Client: The target is AP complex subunit sigma, from Euteleostomi.

Target sequence: MQFMLLFSRQGKLRLQKWYVPLSDKEKKKITRELVQTMLAQKPKMCSFLEWCDLKIVYKRYASLYFCCAIEDQDNELITLEIIHRYVELLDKYFGSVSNSSIVF

Starting minibinder sequence: DKKIKELIKLMEKFINFGEEGRKLFAEDYRIANRAKSPKSRRSLIQLIEALKENAAELMKEMMEEIEELIKEILN

Predicted complex (target, then binder):
Amino acid sequence: MQFMLLFSRQGKLRLQKWYVPLSDKEKKKITRELVQTMLAQKPKMCSFLEWCDLKIVYKRYASLYFCCAIEDQDNELITLEIIHRYVELLDKYFGSVSNSSIVF
Amino acid sequence: DKKIKELIKLMEKFINFGEEGRKLFAEDYRIANRAKSPKSRRSLIQLIEALKENAAELMKEMMEEIEELIKEILN
Repeated sequence: MQFMLLFSRQGKLRLQKWYVPLSDKEKKKITRELVQTMLAQKPKMCSFLEWCDLKIVYKRYASLYFCCAIEDQDNELITLEIIHRYVELLDKYFGSVSNSSIVF
Repeated sequence: DKKIKELIKLMEKFINFGEEGRKLFAEDYRIANRAKSPKSRRSLIQLIEALKENAAELMKEMMEEIEELIKEILN
């Protein structure tokens, strides 16, 4: 795994984790381009995207987007299962109300 | 009082989210062990740790709301 991002429909970044050495400029560029790309996507249950030779696994959950850059040997289905389980937990406690606390 | 009922509800949400999250993450580590390669398992562990951190941040935000509501009740 190279990185993961969690952001709102408003573009607020709630989580970022980077496991590769990148400059702050590179991180900001990647974040900006992925946020723009994800916000332009039609609603889907689950999607894979190739971006700069990376596999991007992402899923839209109510007002949130979860996005992981995985490597060729990573298990896409187990990654999605873990993401899905977490988002169901969030939806149970925060997801039915479009409010500032759920937006993070 | 209406504010006291709101406080109890928010405290229950905090407790229940924390407990359910703890159980969910414990199972996630078991799920991650289904990955065949050590590198793939390492990536899944990184994912789980990041999710746990996010859940902890949400619990911190809920505790701040609880503290603010307590101040309002005492004021």

Consultant: All structures and outcomes here come from computational prediction, and none is measured.

Client: The first round makes the binder substitutions p.Ser40Thr and p.Leu47Phe. Ser40 hydrogen-bonds to the backbone of target Asn75, while Leu47 sits among target Met1, Met4, Phe66, Thr79, Ile82 and Ile83. What happens?

Consultant: The pair comes out behind in the prediction, so the starting design remains the current lead. Thr40 bonds to the backbone of target Gln73 instead. Phe47 keeps leucine's partners, but binder Leu44 loses target Thr79 and Ile82, which may reflect crowding.

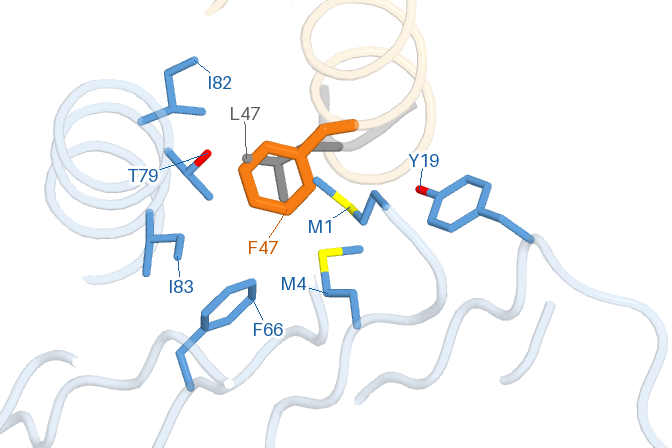
Binder p.Leu47Phe, with the old side chain gray, the new one orange, and target residues including Met4, Phe66 and Ile82 blue. Dashes in these pictures mark polar contacts in a single prediction; the text goes by what most predictions agree on, which may be fewer bonds.

Client: Next are p.Leu47Trp, in that same hydrophobic pocket, and p.Glu53Tyr, also on the binder's second helix, where glutamate forms a salt bridge with target Lys17.

Consultant: Computed binding goes down sharply. Trp47 touches target Met4, Cys68 and Ile70, abandoning most of leucine's partners, and Tyr53 trades the salt bridge for target Phe104. Tryptophan is probably too large, though either substitution could contribute.

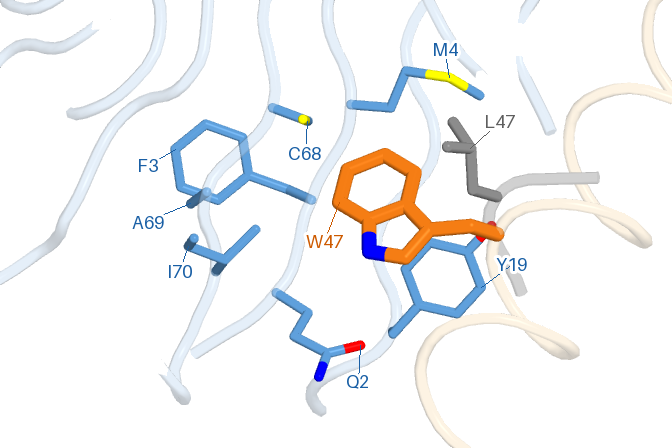
Binder p.Leu47Trp with target Met4, Cys68 and Ile70.

Client: What about p.Leu24Trp with p.Ala50Pro? Leu24, on the first helix, touches target Arg85 and Leu89, and Ala50 touches target Met4.

Consultant: The prediction hardly moves, and neither is kept. Trp24 holds the same partners and Pro50 adds target Lys17, while binder Ile31 loses its contacts. Proline usually strains a helix, but no net cost shows in this pairing.

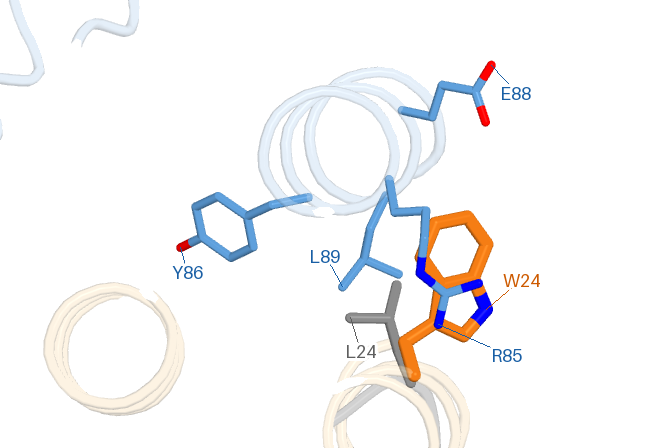
Binder p.Leu24Trp beside target Arg85 and Leu89.

Client: Then come p.Lys13Ser and p.Phe17Asp. Both original residues lie against target Tyr93 and Phe94; Lys13 also bonds to the Tyr93 backbone, and Phe17 reaches target Leu89 and Leu90.

Consultant: The predicted effect is strongly negative. Neither new residue holds a steady contact, and binder Asn16 lets go of target Tyr93. A charged aspartate likely suits this hydrophobic patch poorly, although its share cannot be separated from serine's.

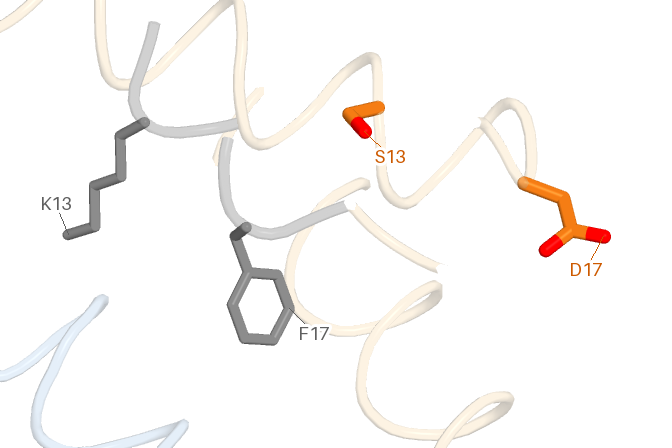
Binder p.Phe17Asp and p.Lys13Ser, with the old binder overlaid on the new pose.

Client: How does p.Leu24Val fare? The leucine rests against target Arg85 and Leu89, with a backbone hydrogen bond to Arg85.

Consultant: It finishes level with the current lead in the prediction. Val24 loses Leu89 but keeps Arg85, including the backbone bond, which needs no particular side chain. The Leu89 contact appears dispensable.

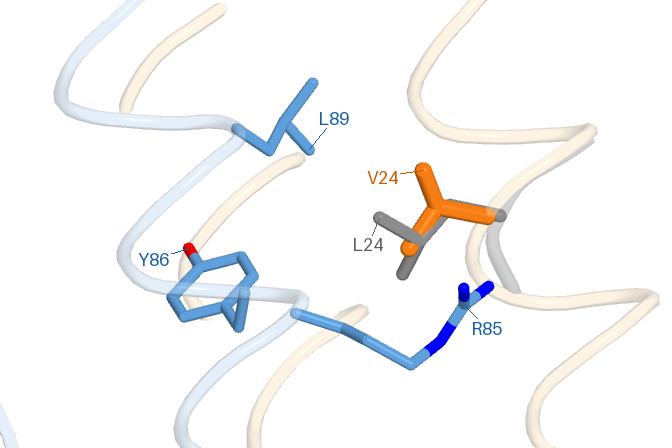
Binder p.Leu24Val near target Arg85, Tyr86 and Leu89.

Client: And p.Leu47Phe alone, replacing the leucine surrounded by target Met4, Phe66, Thr79 and their neighbours?

Consultant: Computed binding goes down. Phe47 retains most of the pocket but loses Thr79, and binder Leu44 again parts from target Ile82. This substitution is therefore unfavorable by itself, perhaps because a rigid ring fits less snugly than branched leucine.

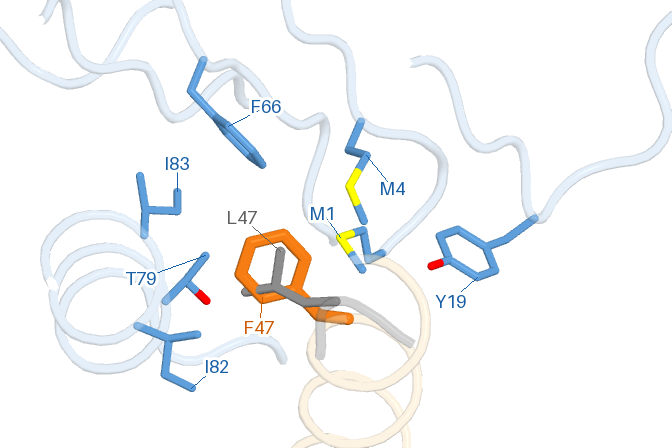
Binder p.Leu47Phe among target Met4, Phe66, Thr79 and Ile82.

Client: In p.Ile31Gln, the outgoing isoleucine on the first helix leans on target Glu81, Ile82 and Arg85. What follows?

Consultant: The predicted effect is neutral. Gln31 hydrogen-bonds to Glu81 and Arg85 and touches target Ile78, but binder Asn16 and Leu24 lose their backbone bonds to the target. The gains and losses may cancel.

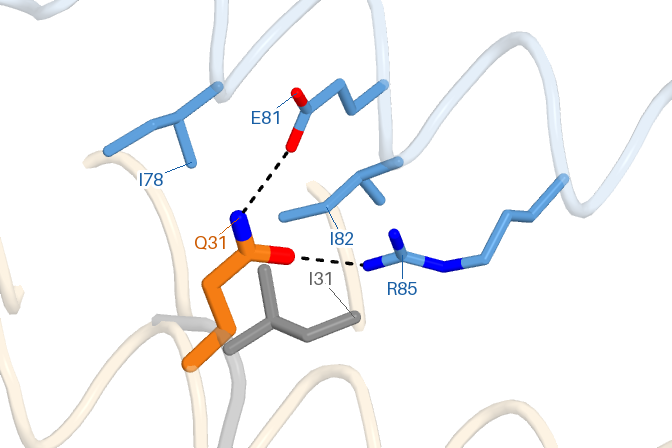
Binder p.Ile31Gln with target Ile78, Glu81, Ile82 and Arg85.

Client: What does p.Leu24Pro do to the leucine site beside target Arg85 and Leu89?

Consultant: Computed binding stays about the same, leaving the starting design in place. Pro24 keeps Leu89 and the backbone bond to Arg85, though binder Lys13 loses target Tyr93. With tryptophan and valine also tolerated, this position seems undemanding about shape.

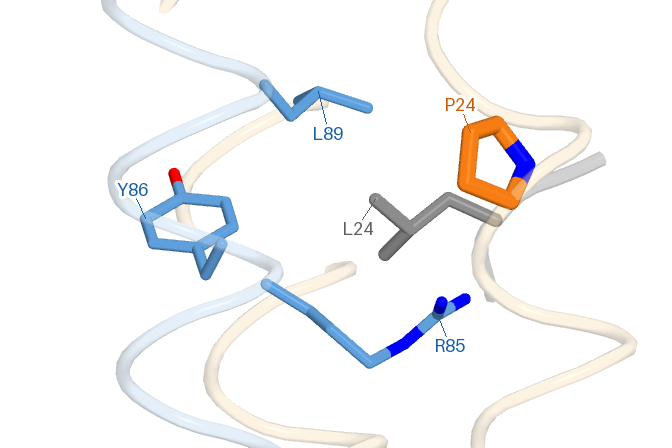
Binder p.Leu24Pro alongside target Arg85 and Leu89.

Client: The next round is p.Lys39His, early in the second helix. The lysine forms a salt bridge with target Glu71 and touches target Gln73.

Consultant: This comes out ahead in the prediction and becomes the current lead. His39 stays against Gln73 and replaces the salt bridge with hydrogen bonds to target Glu71 and Asp74. Its compact ring, with two nitrogens, may fit this acidic loop better than a long, flexible lysine.

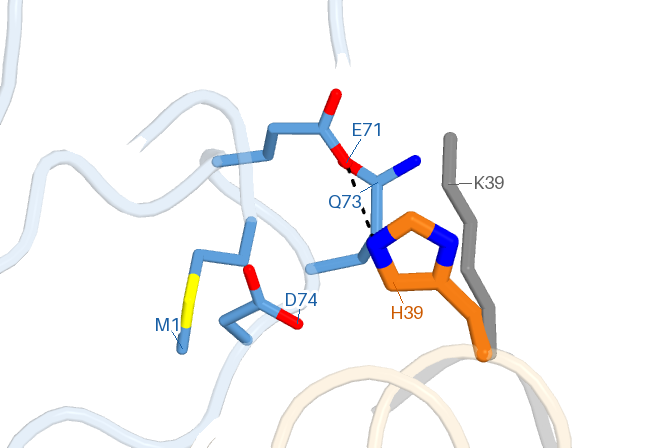
Binder p.Lys39His facing target Glu71, Gln73 and Asp74.

Client: On that background come p.Asn54His and p.Leu58Val. Asn54 touches and hydrogen-bonds to target Tyr86, and Leu58 meets target Phe94.

Consultant: Computed binding goes up, and both join His39 in the current lead. His54 preserves the Tyr86 bond while also reaching target Leu6 and Leu90; Val58 still meets Phe94. Histidine plausibly fills more space without sacrificing the polar interaction, but the gain belongs to the pair.

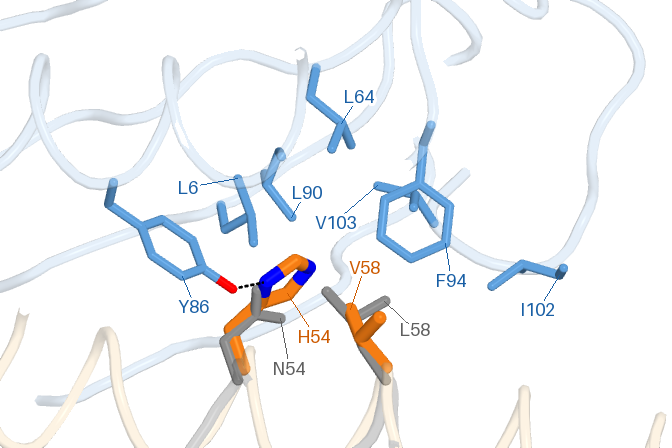
Binder p.Asn54His and p.Leu58Val with target Leu6, Tyr86, Leu90 and Phe94.

Client: What of p.Lys13Asp plus p.Ser40Glu? Lys13 contacts target Tyr93 and Phe94, and Ser40 now bonds to the backbone of target Gln73.

Consultant: The prediction shows no real difference, so neither carries forward. Asp13 keeps only a contact with Tyr93, and Glu40 merely grazes the target loop. That tolerance suggests the earlier large drop with serine at binder position 13 owes more to the accompanying p.Phe17Asp.

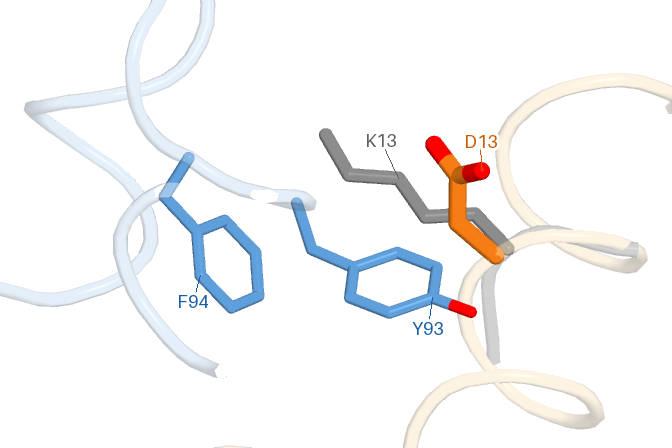
Binder p.Lys13Asp near target Tyr93 and Phe94.

Client: In the current lead, Ala50 only brushes target Met4, Leu15, Lys17 and Tyr19. How does p.Ala50Trp turn out?

Consultant: It draws level in the prediction, and alanine stays. Trp50 spreads across target Met4, Leu5, Leu6, Leu15 and Phe66, while binder Lys13, Leu24 and Ser40 give up interactions. Accommodating the large ring may cost as much as its new contacts provide.

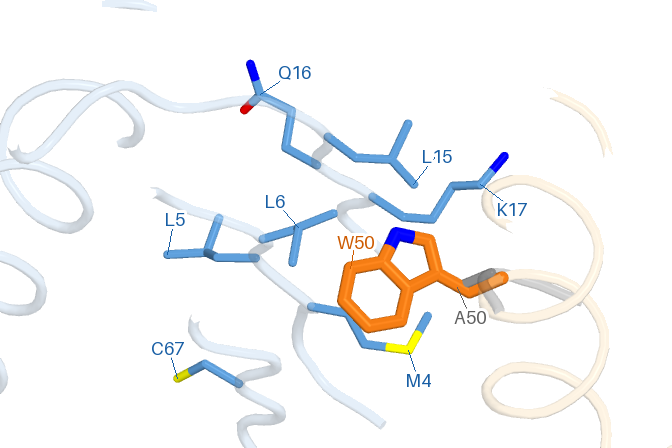
Binder p.Ala50Trp with target Met4, Leu5, Leu6 and Leu15.

Client: Now take p.Glu20Ser and p.Glu65Lys. Glu20 has a salt bridge to target Lys92 and a hydrogen bond to target Tyr93; Glu65 has no lasting target contact.

Consultant: Computed binding is essentially unchanged. Ser20 loses Lys92 but still bonds to Tyr93, and Lys65 finds no steady partner. The salt bridge seems to add little, as often happens where water competes for charged groups.

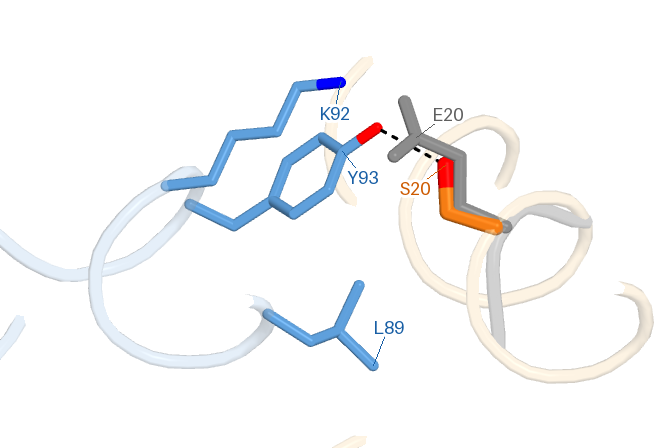
Binder p.Glu20Ser beside target Lys92 and Tyr93.

Client: And p.Phe17Met, where the ring lies against target Leu89, Leu90, Tyr93 and Phe94?

Consultant: The predicted effect is negligible. Met17 loses both leucines but holds the two aromatic residues. A flexible hydrophobic side chain apparently covers enough of this patch, unlike the aspartate in the earlier pair.

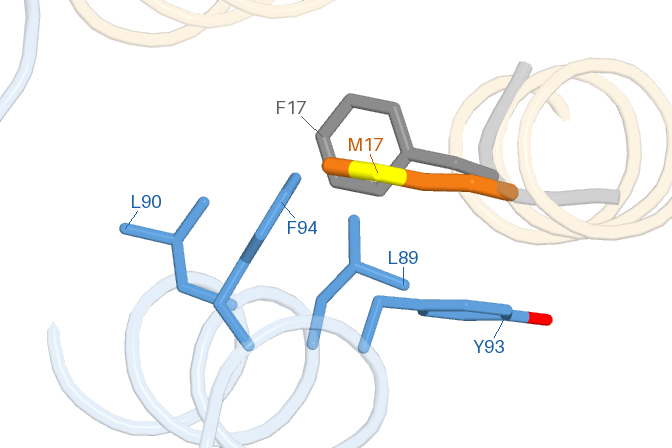
Binder p.Phe17Met among target Leu89, Leu90, Tyr93 and Phe94.

Client: With p.Glu20Asp, the glutamate that engages target Lys92 and Tyr93 gets shorter. Does that matter?

Consultant: Computed binding holds steady. Asp20 maintains both the salt bridge and the hydrogen bond, so the extra length appears unnecessary. Glutamate, aspartate and serine all manage the bond to Tyr93.

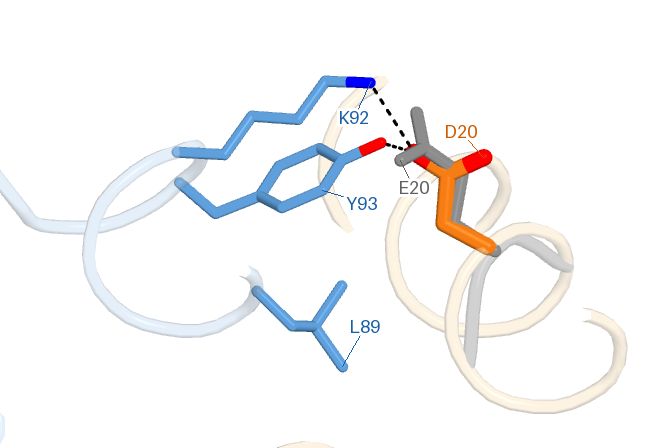
Binder p.Glu20Asp next to target Lys92 and Tyr93.

Client: Another round combines p.Val58Ile and p.Met62Thr, on successive turns of the second helix. Both existing residues touch target Phe94.

Consultant: The prediction is a tie, and the current lead stands. Ile58 keeps Phe94 and adds target Ile102, whereas Thr62 only skims them. Added bulk at one position may offset its loss at the other.

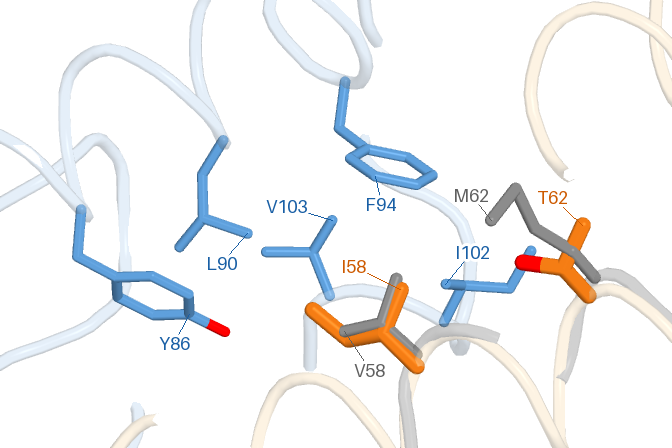
Binder p.Val58Ile and p.Met62Thr near target Phe94 and Ile102.

Client: What comes of p.Gln46Phe? The glutamine rests on target Tyr19 and also bonds to it through the binder backbone.

Consultant: There is no appreciable shift in computed binding. Phe46 preserves both interactions and adds target Met1, but binder Leu51 loses target Met4, and hydrogen bonds from binder Leu24 and Ser40 disappear. It looks like an even trade.

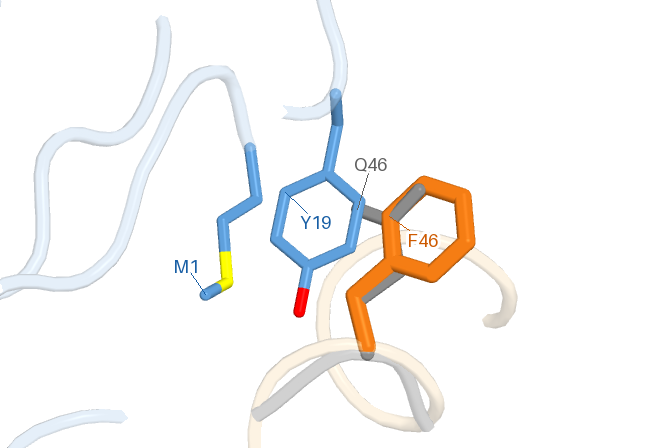
Binder p.Gln46Phe with target Met1 and Tyr19.

Client: How about p.Lys13Glu with p.Leu47Tyr? Lys13 contacts target Tyr93 and Phe94, and Leu47 nestles among target Met1, Met4, Thr79, Ile82 and Ile83.

Consultant: This pair comes out far behind in the prediction. Glu13 touches only Tyr93. Tyr47 loses Ile82 and Ile83, reaches target Cys68 and Ile70, and hydrogen-bonds to target Asp74. Since aspartate is tolerated at binder position 13, the bulky tyrosine is the likelier cause, despite its new bond.

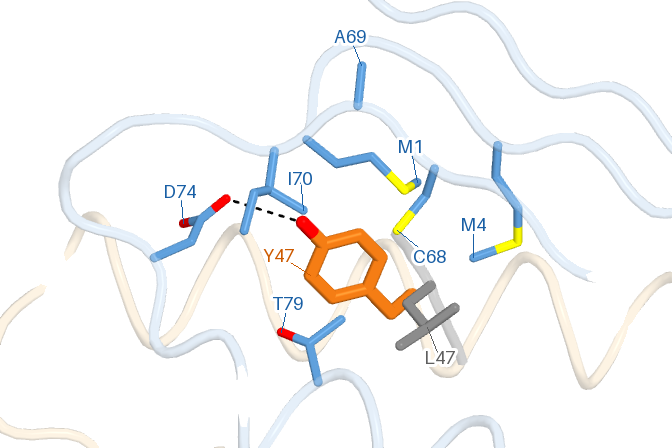
Binder p.Leu47Tyr with target Met4, Cys68, Ile70 and Asp74.

Client: Which design is best overall?

Consultant: The one carrying p.Lys39His, p.Asn54His and p.Leu58Val, which comes out far ahead of the start in the prediction.

Final sequence: DKKIKELIKLMEKFINFGEEGRKLFAEDYRIANRAKSPHSRRSLIQLIEALKEHAAEVMKEMMEEIEELIKEILN

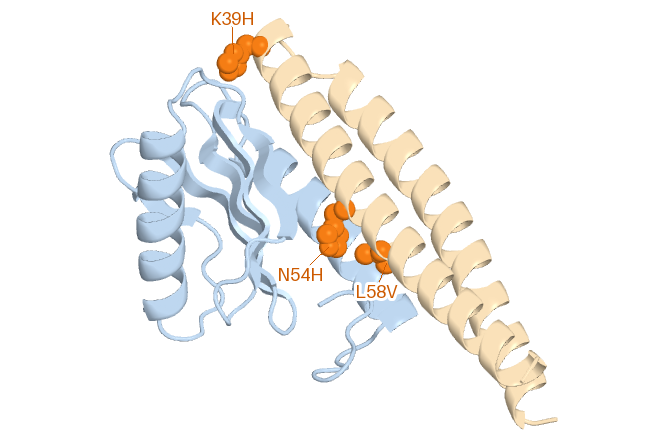
The final complex, with the target pale blue, the binder pale orange and side chains that differ from the start as orange spheres.

Client: So what does this target want from a binder?

Consultant: The predictions favor two hydrophobic anchors. One is leucine at binder position 47, in the pocket around target Met4, Ile82 and Ile83. The other is phenylalanine or methionine at binder position 17, against target Tyr93 and Phe94.

They also favor histidine at binder position 39, hydrogen-bonding to target Glu71 and Asp74, and the binder combination of His54 and Val58, which joins a hydrogen bond to target Tyr86 with nearby hydrophobic contacts. Binder positions 20, 24, 31, 46 and 50 accept the replacements tried without a predicted gain, even where new contacts form.

The predictions argue against aromatic rings at binder position 47 and, less directly, against a charge at position 17. At these anchors, the side chain apparently needs to be hydrophobic and to fit the available space.